Biochemist: What surface of the target does the binder cover, and what are the sequences?

Structural biologist: It covers several loops and part of a helix on a PG0870-related protein from Bacteroides. The binder is a nanobody, numbered sequentially rather than by an antibody scheme. All structures and binding outcomes here are computed, not measured.

Target: MEKEYRYSLDNRRGANFIHICPNCGKRKFKRYIDNTTMEYIAEDVGKCNRLIKCGFHKPPKVHFQEHPEEKTKRNELYRKKKATKIPN

Starting nanobody: QVQLQESGGGLVQAGGSLRLSCAASGSISRILYMTWYRQAPGKQREWVATMYRGGNTNYASSVEGRFTLSRDNAKNTVYLQMNSLKPEDTAVYYCNLYDNYNTYWGQGTQVTVSS

Predicted structure:
């Protein structure tokens, strides 16, 4: 019911859920999850928490502009799973 | 408002070398990465290599050890040095830039590697 977004930043706490930022090299990087699979999208798809000193943010839409075949595959999976959850 | 000029493509024998350039102009202070992609006829576009603003680089496994990124910050240019070229490296090579808001693409430069 409450996963309104197909993709979201990983909100889980702990060292295992904070990653090295590809832009600044600091461990301040949260990655995006595909909420259909609960897997990360890509290693450089995320947001650096160092907003002033770094500011790197690569959202899923930019990744999928670079990889349109991946977007097509993920959209099909998302629609299939969403259809099976909706009662008549 | 970023414009890209790609250059350095051409015809080369297998085992040879080429250096591609991607020069950026315009409002370039916010560019966060520059990426090379390539596309051969009838194939999907393939990621080749990325250089981030901080100087970190990453390479596709098919080119690692043969291709090297470098940068001239005074010219706002990223270079792709391609050594030990193989016929399967034949493709149109595209430069891509990202600035947190927009992506920008060059028109591509042809690389042809003859056997």
């Amino acid at each position: 019911m409450e996963k309104e977004y197909r993709y979201s930043l990983d909100n889980r706490r702990g060292a295992n859920f904070i990653h090295i930022c590809p832009n600044c090299g600091k461990r301040k990087f949260k990655r995006y999850i595909d909420n259909t699979t609960m897997e990360y999208i890509a290693e450089d798809v995320g947001k650096c928490n160092r907003l002033i000193k770094c500011g790197f943010h690569k959202p899923p839409k930019v990744h999928f502009q670079e990889h349109p075949e991946e977007k097509t595959k993920r959209n099909e999976l998302y629609r299939k799973k969403k259809a099976t959850k909706i009662p008549n | 408002q970023v414009q890209l000029q790609e250059s350095g493509g051409g015809l080369v024998q297998a085992g040879g070398s080429l250096r591609l350039s991607c020069a950026a102009s315009g409002s370039i202070s916010r560019i966060l990465y520059m990426t090379w992609y390539r596309q051969a006829p009838g194939k999907q576009r393939e990621w080749v290599a990325t250089m981030y603003r901080g100087g970190n680089t990453n390479y596709a496994s098919s080119v690692e050890g043969r291709f090297t990124l470098s940068r001239d910050n005074a010219k706002n240019t990223v270079y792709l040095q391609m050594n030990s070229l193989k016929p399967e490296d034949t493709a149109v090579y595209y430069c891509n830039l990202y600035d947190n808001y927009n992506t920008y693409w060059g028109q591509g430069t042809q690389v042809t590697v003859s056997s």

Biochemist: The first candidate is Y33R/Y52F. Does it leave the binder's affinity intact?

Structural biologist: No, predicted affinity drops sharply. In CDR1, the binder's Tyr33 packs against target Phe56 and Lys58 and hydrogen-bonds to Lys58 and Glu66. In CDR2, Tyr52 rests on target Pro22, Asp44 and Phe56, hydrogen-bonding to Asp44. The variant has no reliable docking position, and either edit could be responsible.

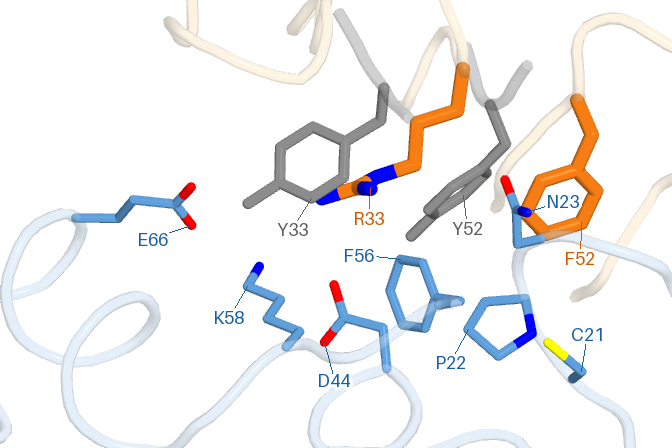
Y33R/Y52F near target Pro22, Asp44, Phe56, Lys58 and Glu66, with old side chains gray, new ones orange and target residues blue. Only one of the repeated predictions is pictured each time, with dashes for its possible hydrogen bonds; only those that persist from model to model count as bonds in the text.

Biochemist: Would dropping N100L from the panel mean missing a better binder?

Structural biologist: No, it is predicted to bind about the same. Asn100 in CDR3 hydrogen-bonds to the target backbone at Gly55 and His57 and touches Phe56. Leucine only grazes His57, while the binder's Tyr33 gains contact with target Glu66. Those hydrogen bonds seem dispensable, but the starting sequence remains the working design.

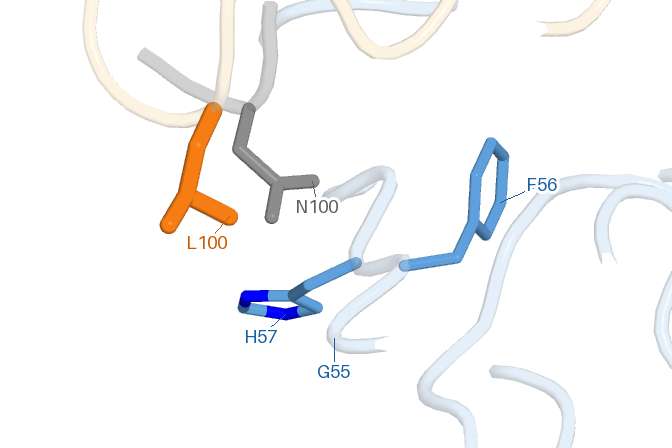
N100L beside target Gly55, Phe56 and His57.

Biochemist: What happens to binding in the T35K variant?

Structural biologist: It is predicted to go up. Thr35 in CDR1 makes no consistent contact, whereas lysine reaches target Asp44 and Glu66 and forms salt bridges with both. That probably outweighs the nearby positive charge of target Lys58 and the binder's Tyr37 losing its packing on Glu66. T35K enters the working design.

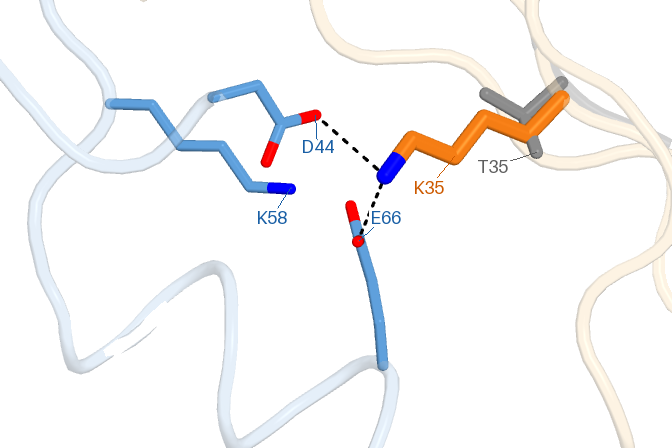
T35K with target Asp44, Lys58 and Glu66.

Biochemist: Is complex formation favoured or disfavoured by Y33S/Y52L?

Structural biologist: Strongly disfavoured in the prediction, with no credible pose. Serine is too short to span target Phe56, Lys58 and Glu66 as tyrosine does, and leucine offers Pro22 and Asp44 neither a flat ring nor a hydroxyl. Either loss could matter.

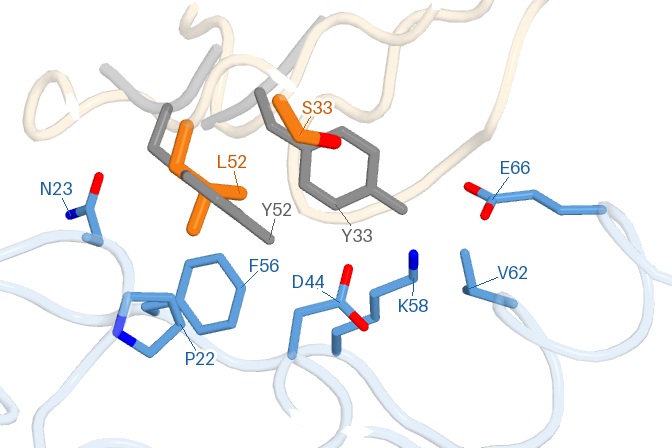
Y33S/Y52L near target Pro22, Asp44, Phe56, Lys58 and Glu66.

Biochemist: Does affinity survive G54R?

Structural biologist: No, computed affinity falls steeply. The binder's Gly54, in CDR2, hydrogen-bonds through its backbone to target Asn23. Arginine lies against Asn23, Cys24 and Gly25, and the binder's Asn100 gains packing on target Phe56. But three binder contacts go: Leu32 with Phe56, and the hydrogen bonds from Tyr33 to Glu66 and Tyr52 to Asp44. Accommodating the long side chain may shift the whole binder.

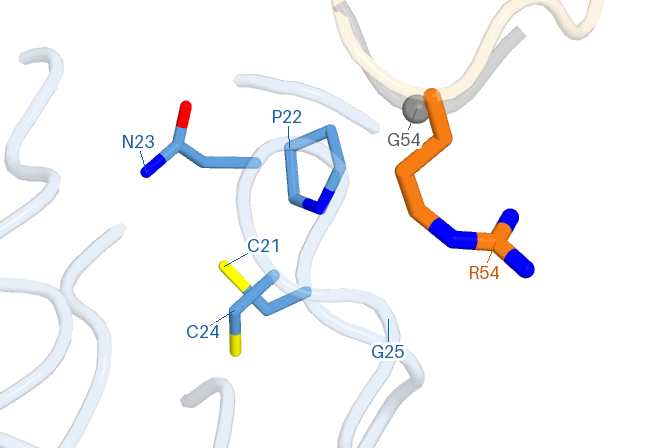
G54R by target Asn23, Cys24 and Gly25, with the old binder laid onto the new pose.

Biochemist: If I leave out Y52I/Y98L, do I miss a better binder?

Structural biologist: No, predicted binding is far weaker. The binder's Tyr98, in CDR3, hydrogen-bonds to the backbone of target His57 and packs against Lys58 and Val62. With aliphatic side chains replacing both it and Tyr52, no dependable complex emerges. The edits remove two rings and two hydroxyls together, so I can't divide the blame.

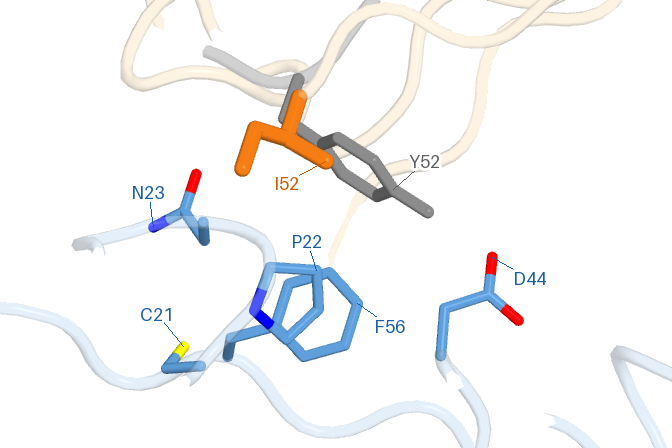
Y52I near target Pro22, Asp44 and Phe56, with the variant laid onto the earlier design's pose.

Biochemist: How does binding respond to Y33M/R53L?

Structural biologist: It is expected to fall a long way, and the binder's placement becomes uncertain. Arg53 in CDR2 only brushes target Asn23 and Cys54, whereas methionine at binder position 33 cannot reproduce tyrosine's hydrogen bonds. I suspect Y33M more, though this pair doesn't isolate it.

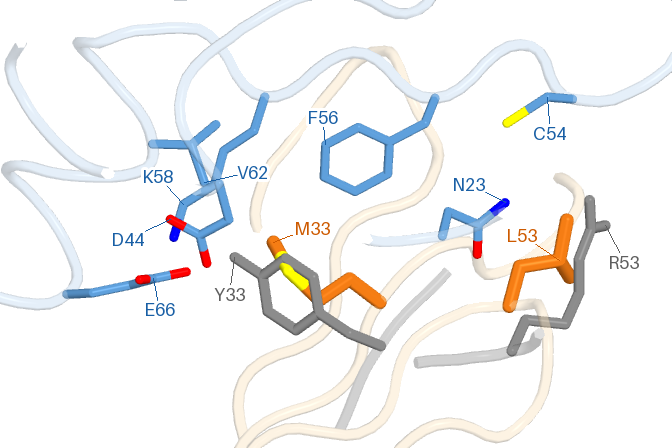
Y33M/R53L near target Asn23, Cys54, Phe56, Lys58 and Glu66.

Biochemist: Does Y33R alone favour or disfavour the complex?

Structural biologist: It heavily disfavours the modelled complex, leaving no trustworthy pose. So changing Tyr33 can be enough by itself. Arginine could in principle pair with target Glu66, but it removes the ring from Phe56 and adds positive charge near target Lys58 and the binder's Lys35. An uncharged aromatic with a polar tip seems a better fit.

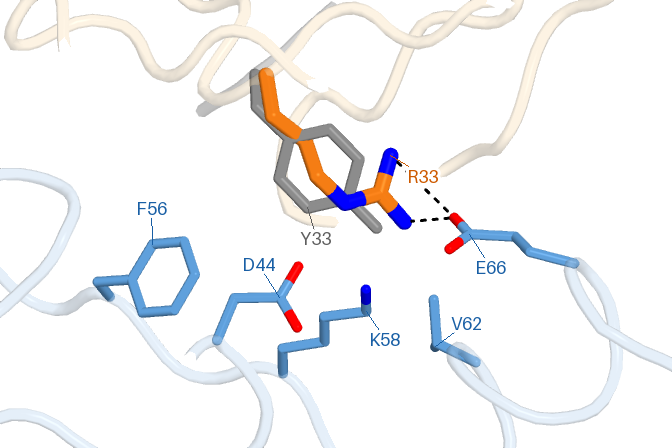
Y33R near target Asp44, Phe56, Lys58 and Glu66.

Biochemist: Is affinity preserved with G54N/Y98W?

Structural biologist: No, predicted affinity is much lower. Asparagine touches target Asn23 and hydrogen-bonds to its backbone. Tryptophan keeps the bond to the target's His57 backbone and the contact with Val62, but trades Lys58 for Pro59. The binder's Lys35 and Tyr37 even gain packing on target Glu66. These contacts don't explain so large a decline.

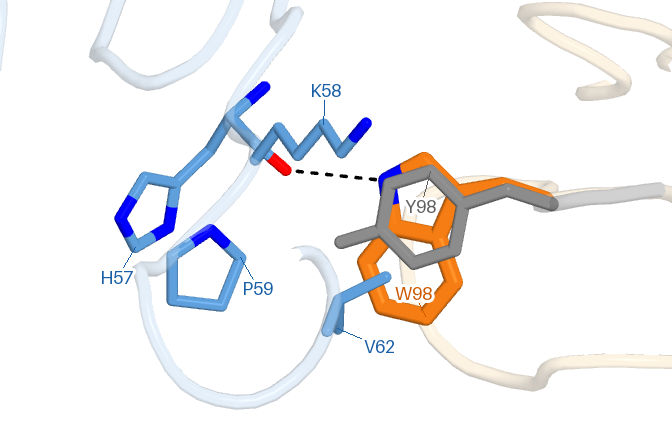
Y98W with target His57, Lys58, Pro59 and Val62.

Biochemist: Would skipping K35Y/G54Y cost me a better binder?

Structural biologist: No, computed binding declines drastically, without a convincing docked arrangement. Tyrosine at binder position 35 cannot form the salt bridges to target Asp44 and Glu66, and the other tyrosine puts a bulky ring where glycine sits against target Asn23. Both are plausible causes.

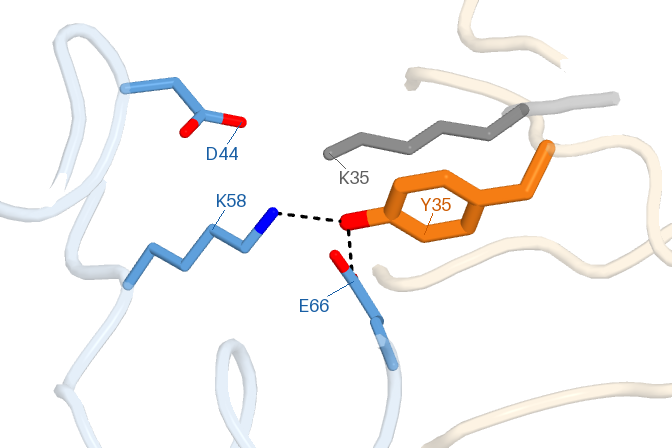
K35Y near target Asp44, Lys58 and Glu66.

Biochemist: What does L32Y do to binding?

Structural biologist: It likely stays put, by the prediction. Leu32 in CDR1 leans on target Phe56. Tyrosine keeps that contact, adds Gly55 and hydrogen-bonds to the backbone of Cys54, while the binder's Thr103 picks up packing on target Glu66. The extra contacts bring no clear benefit, and the working design keeps leucine.

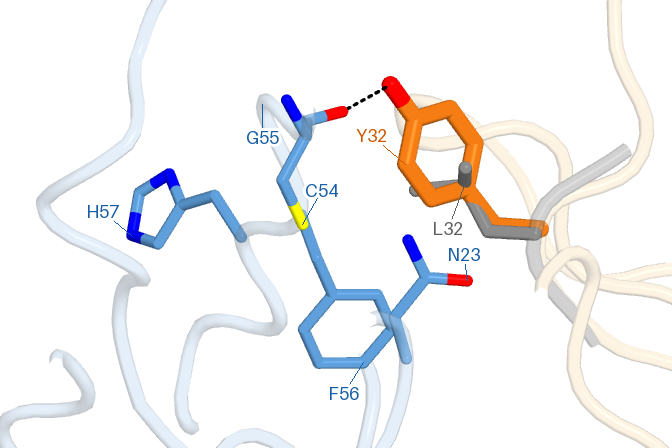
L32Y beside target Cys54, Gly55 and Phe56.

Biochemist: Is the complex favoured or disfavoured by L32N?

Structural biologist: Favoured, according to the models. Asparagine sits against target Phe56 just as leucine does, and the binder's framework Tyr37 regains packing on target Glu66. The contacts say little about why this helps, though the position apparently needn't be hydrophobic. L32N joins T35K in the working design.

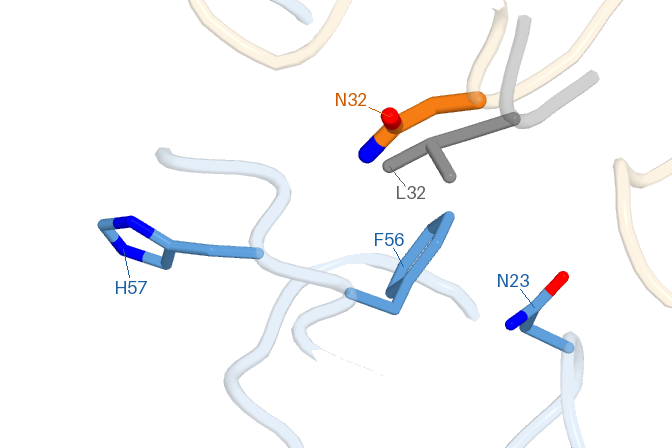
L32N next to target Asn23, Phe56 and His57.

Biochemist: Does K35Y on its own leave affinity intact?

Structural biologist: No, predicted affinity plunges, and the binder finds no well-defined pose. Lysine's flexible chain packs on target Glu66 and brings its charge to both Glu66 and Asp44. Lost charge is probably only part of the story, since the starting design docks with neutral threonine here. A rigid ring may also be too bulky.

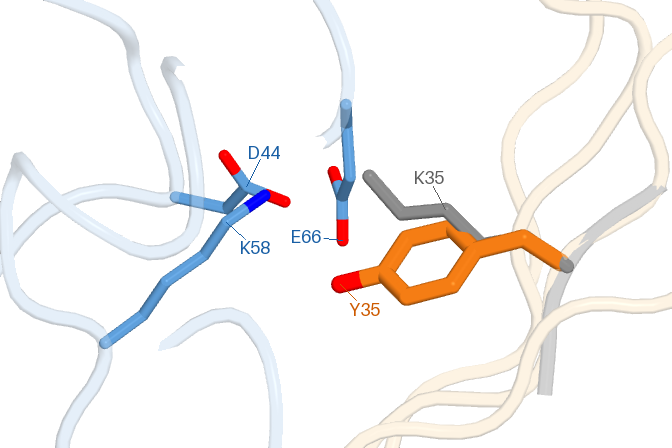
K35Y near target Asp44, Lys58 and Glu66, with the variant laid onto the earlier design's pose.

Biochemist: Suppose I drop Y52F/Y98F. Am I missing a better binder?

Structural biologist: No, it is predicted to bind far more weakly. Both rings still pack, Phe52 on target Pro22, Asn23 and Phe56, and Phe98 on target His57, Lys58 and Val62. But the hydrogen bonds to Asp44 and the His57 backbone vanish. The binder's Tyr37 also loses packing on target Glu66, and its Thr103 exchanges a hydrogen bond to target Gln65 for simple contact. At least one hydroxyl appears important, but I can't say which.

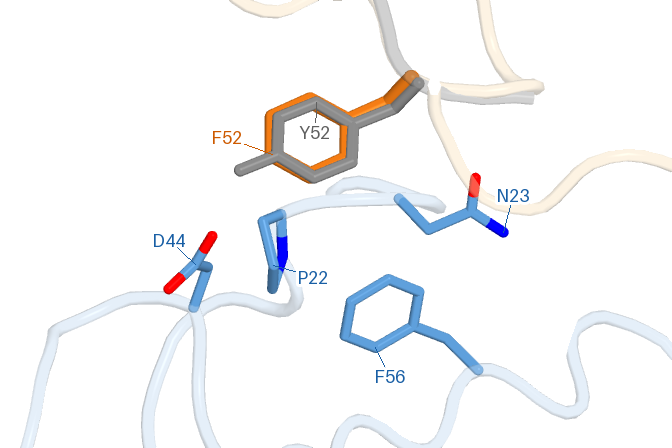
Y52F with target Pro22, Asn23, Asp44 and Phe56.

Biochemist: Where does binding go with G54S/T103I?

Structural biologist: Up, in the prediction. Serine keeps glycine's backbone hydrogen bond to target Asn23 and adds bonds to that residue's backbone and side chain, perhaps being small enough to fit without strain. In CDR3, Thr103 touches target Val62 and hydrogen-bonds to Gln65, whereas isoleucine packs along Gln65 and Glu66 on the helix.

Elsewhere, the binder's Asn96 gains a hydrogen bond to target Glu66, and Tyr52 moves from target Asp44 toward Asn23. The binder's Tyr33 loses packing on Glu66, and its Asn100 loses the bond to target Gly55. Neither edit can take sole credit, and the working design gains both.

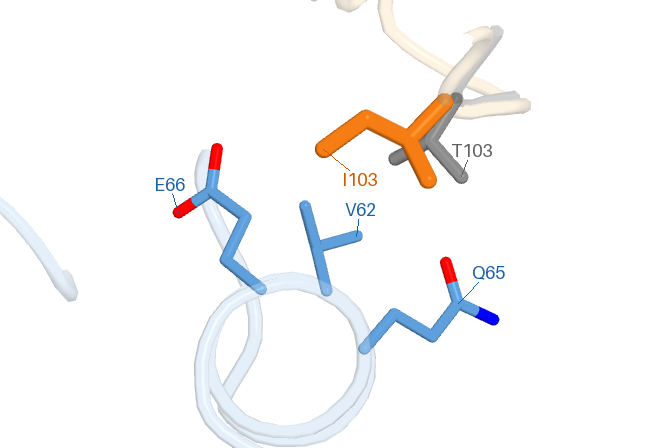
T103I against target Val62, Gln65 and Glu66.

Biochemist: Does Y52V favour or disfavour complex formation?

Structural biologist: The models strongly disfavour it. The binder's Tyr52 now spans target Pro22, Asn23 and Phe56, while valine reaches only Asn23. The binder's Tyr33 loses Phe56 too. Since Tyr52 no longer bonds to target Asp44 in the working design, this suggests the ring itself matters, filling space and perhaps supporting its neighbour.

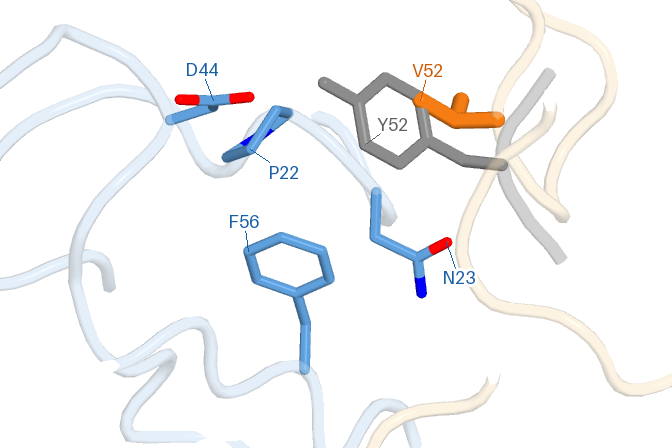
Y52V near target Pro22, Asn23, Asp44 and Phe56.

Biochemist: Is affinity intact after N56R/D99W?

Structural biologist: Predicted affinity actually increases. The binder's Asn56, in CDR2, hydrogen-bonds to the backbone of target Pro22. Arginine keeps that bond and stretches along Asn23, Cys24 and Gly25. Neither aspartate nor tryptophan at binder position 99 makes lasting contact, but nearby Tyr101 now packs on target His57 and Pro59 and hydrogen-bonds to His57, so CDR3 may settle differently. In the binder's framework, Gln44 loses target Glu69 and Arg45 loses its bond to the Glu66 backbone. The two edits can't be separated, and both carry forward.

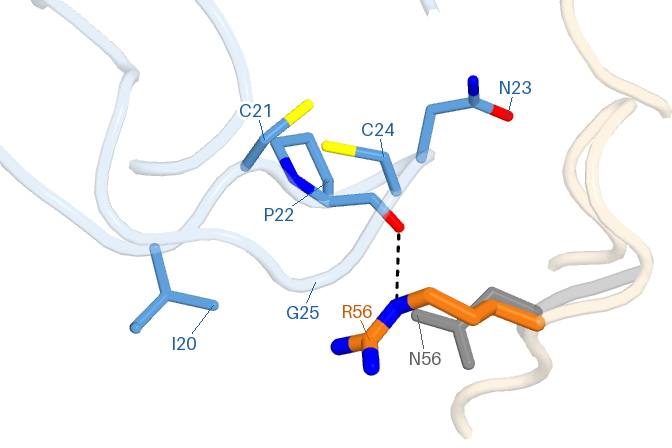
N56R along target Pro22, Asn23, Cys24 and Gly25.

Biochemist: Which design comes out best overall?

Structural biologist: The one carrying L32N/T35K/G54S/N56R/D99W/T103I. It is predicted to bind far better than the starting nanobody, with a confidently modelled interface.

Final nanobody: QVQLQESGGGLVQAGGSLRLSCAASGSISRINYMKWYRQAPGKQREWVATMYRSGRTNYASSVEGRFTLSRDNAKNTVYLQMNSLKPEDTAVYYCNLYWNYNIYWGQGTQVTVSS

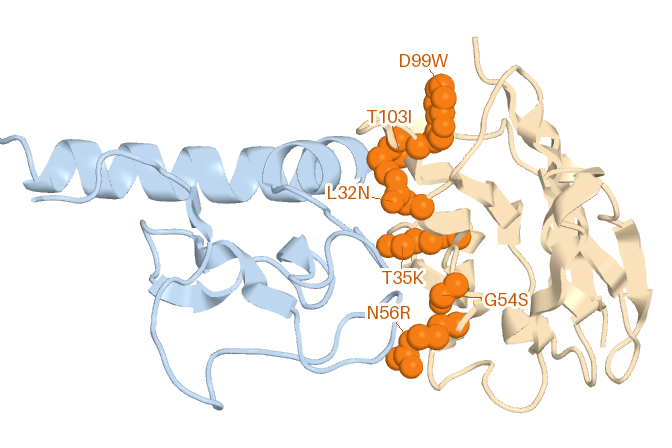
The whole final complex, with the target pale blue, the binder pale orange and side chains that differ from the start as orange spheres.

Biochemist: So what does this target want from a binder?

Structural biologist: The predictions favour tyrosines at binder positions 33 and 52, around target Phe56, and a lysine at 35 to pair with target Asp44 and Glu66. They also support keeping Tyr98 against the target's His57 backbone, although it is only ever changed alongside another residue.

Along the target loop from Pro22 to Gly25, they favour a small residue at binder position 54, with serine there and arginine at 56 each appearing in an improved pair. The same qualification applies to Ile103 on the target helix and to Trp99, which has no steady contact. Binder positions 32 and 100 look more tolerant, with asparagine preferred at 32.

They argue against replacing those tyrosines, putting a ring at binder position 35 or adding bulk at 54, even when the new side chain makes contacts of its own.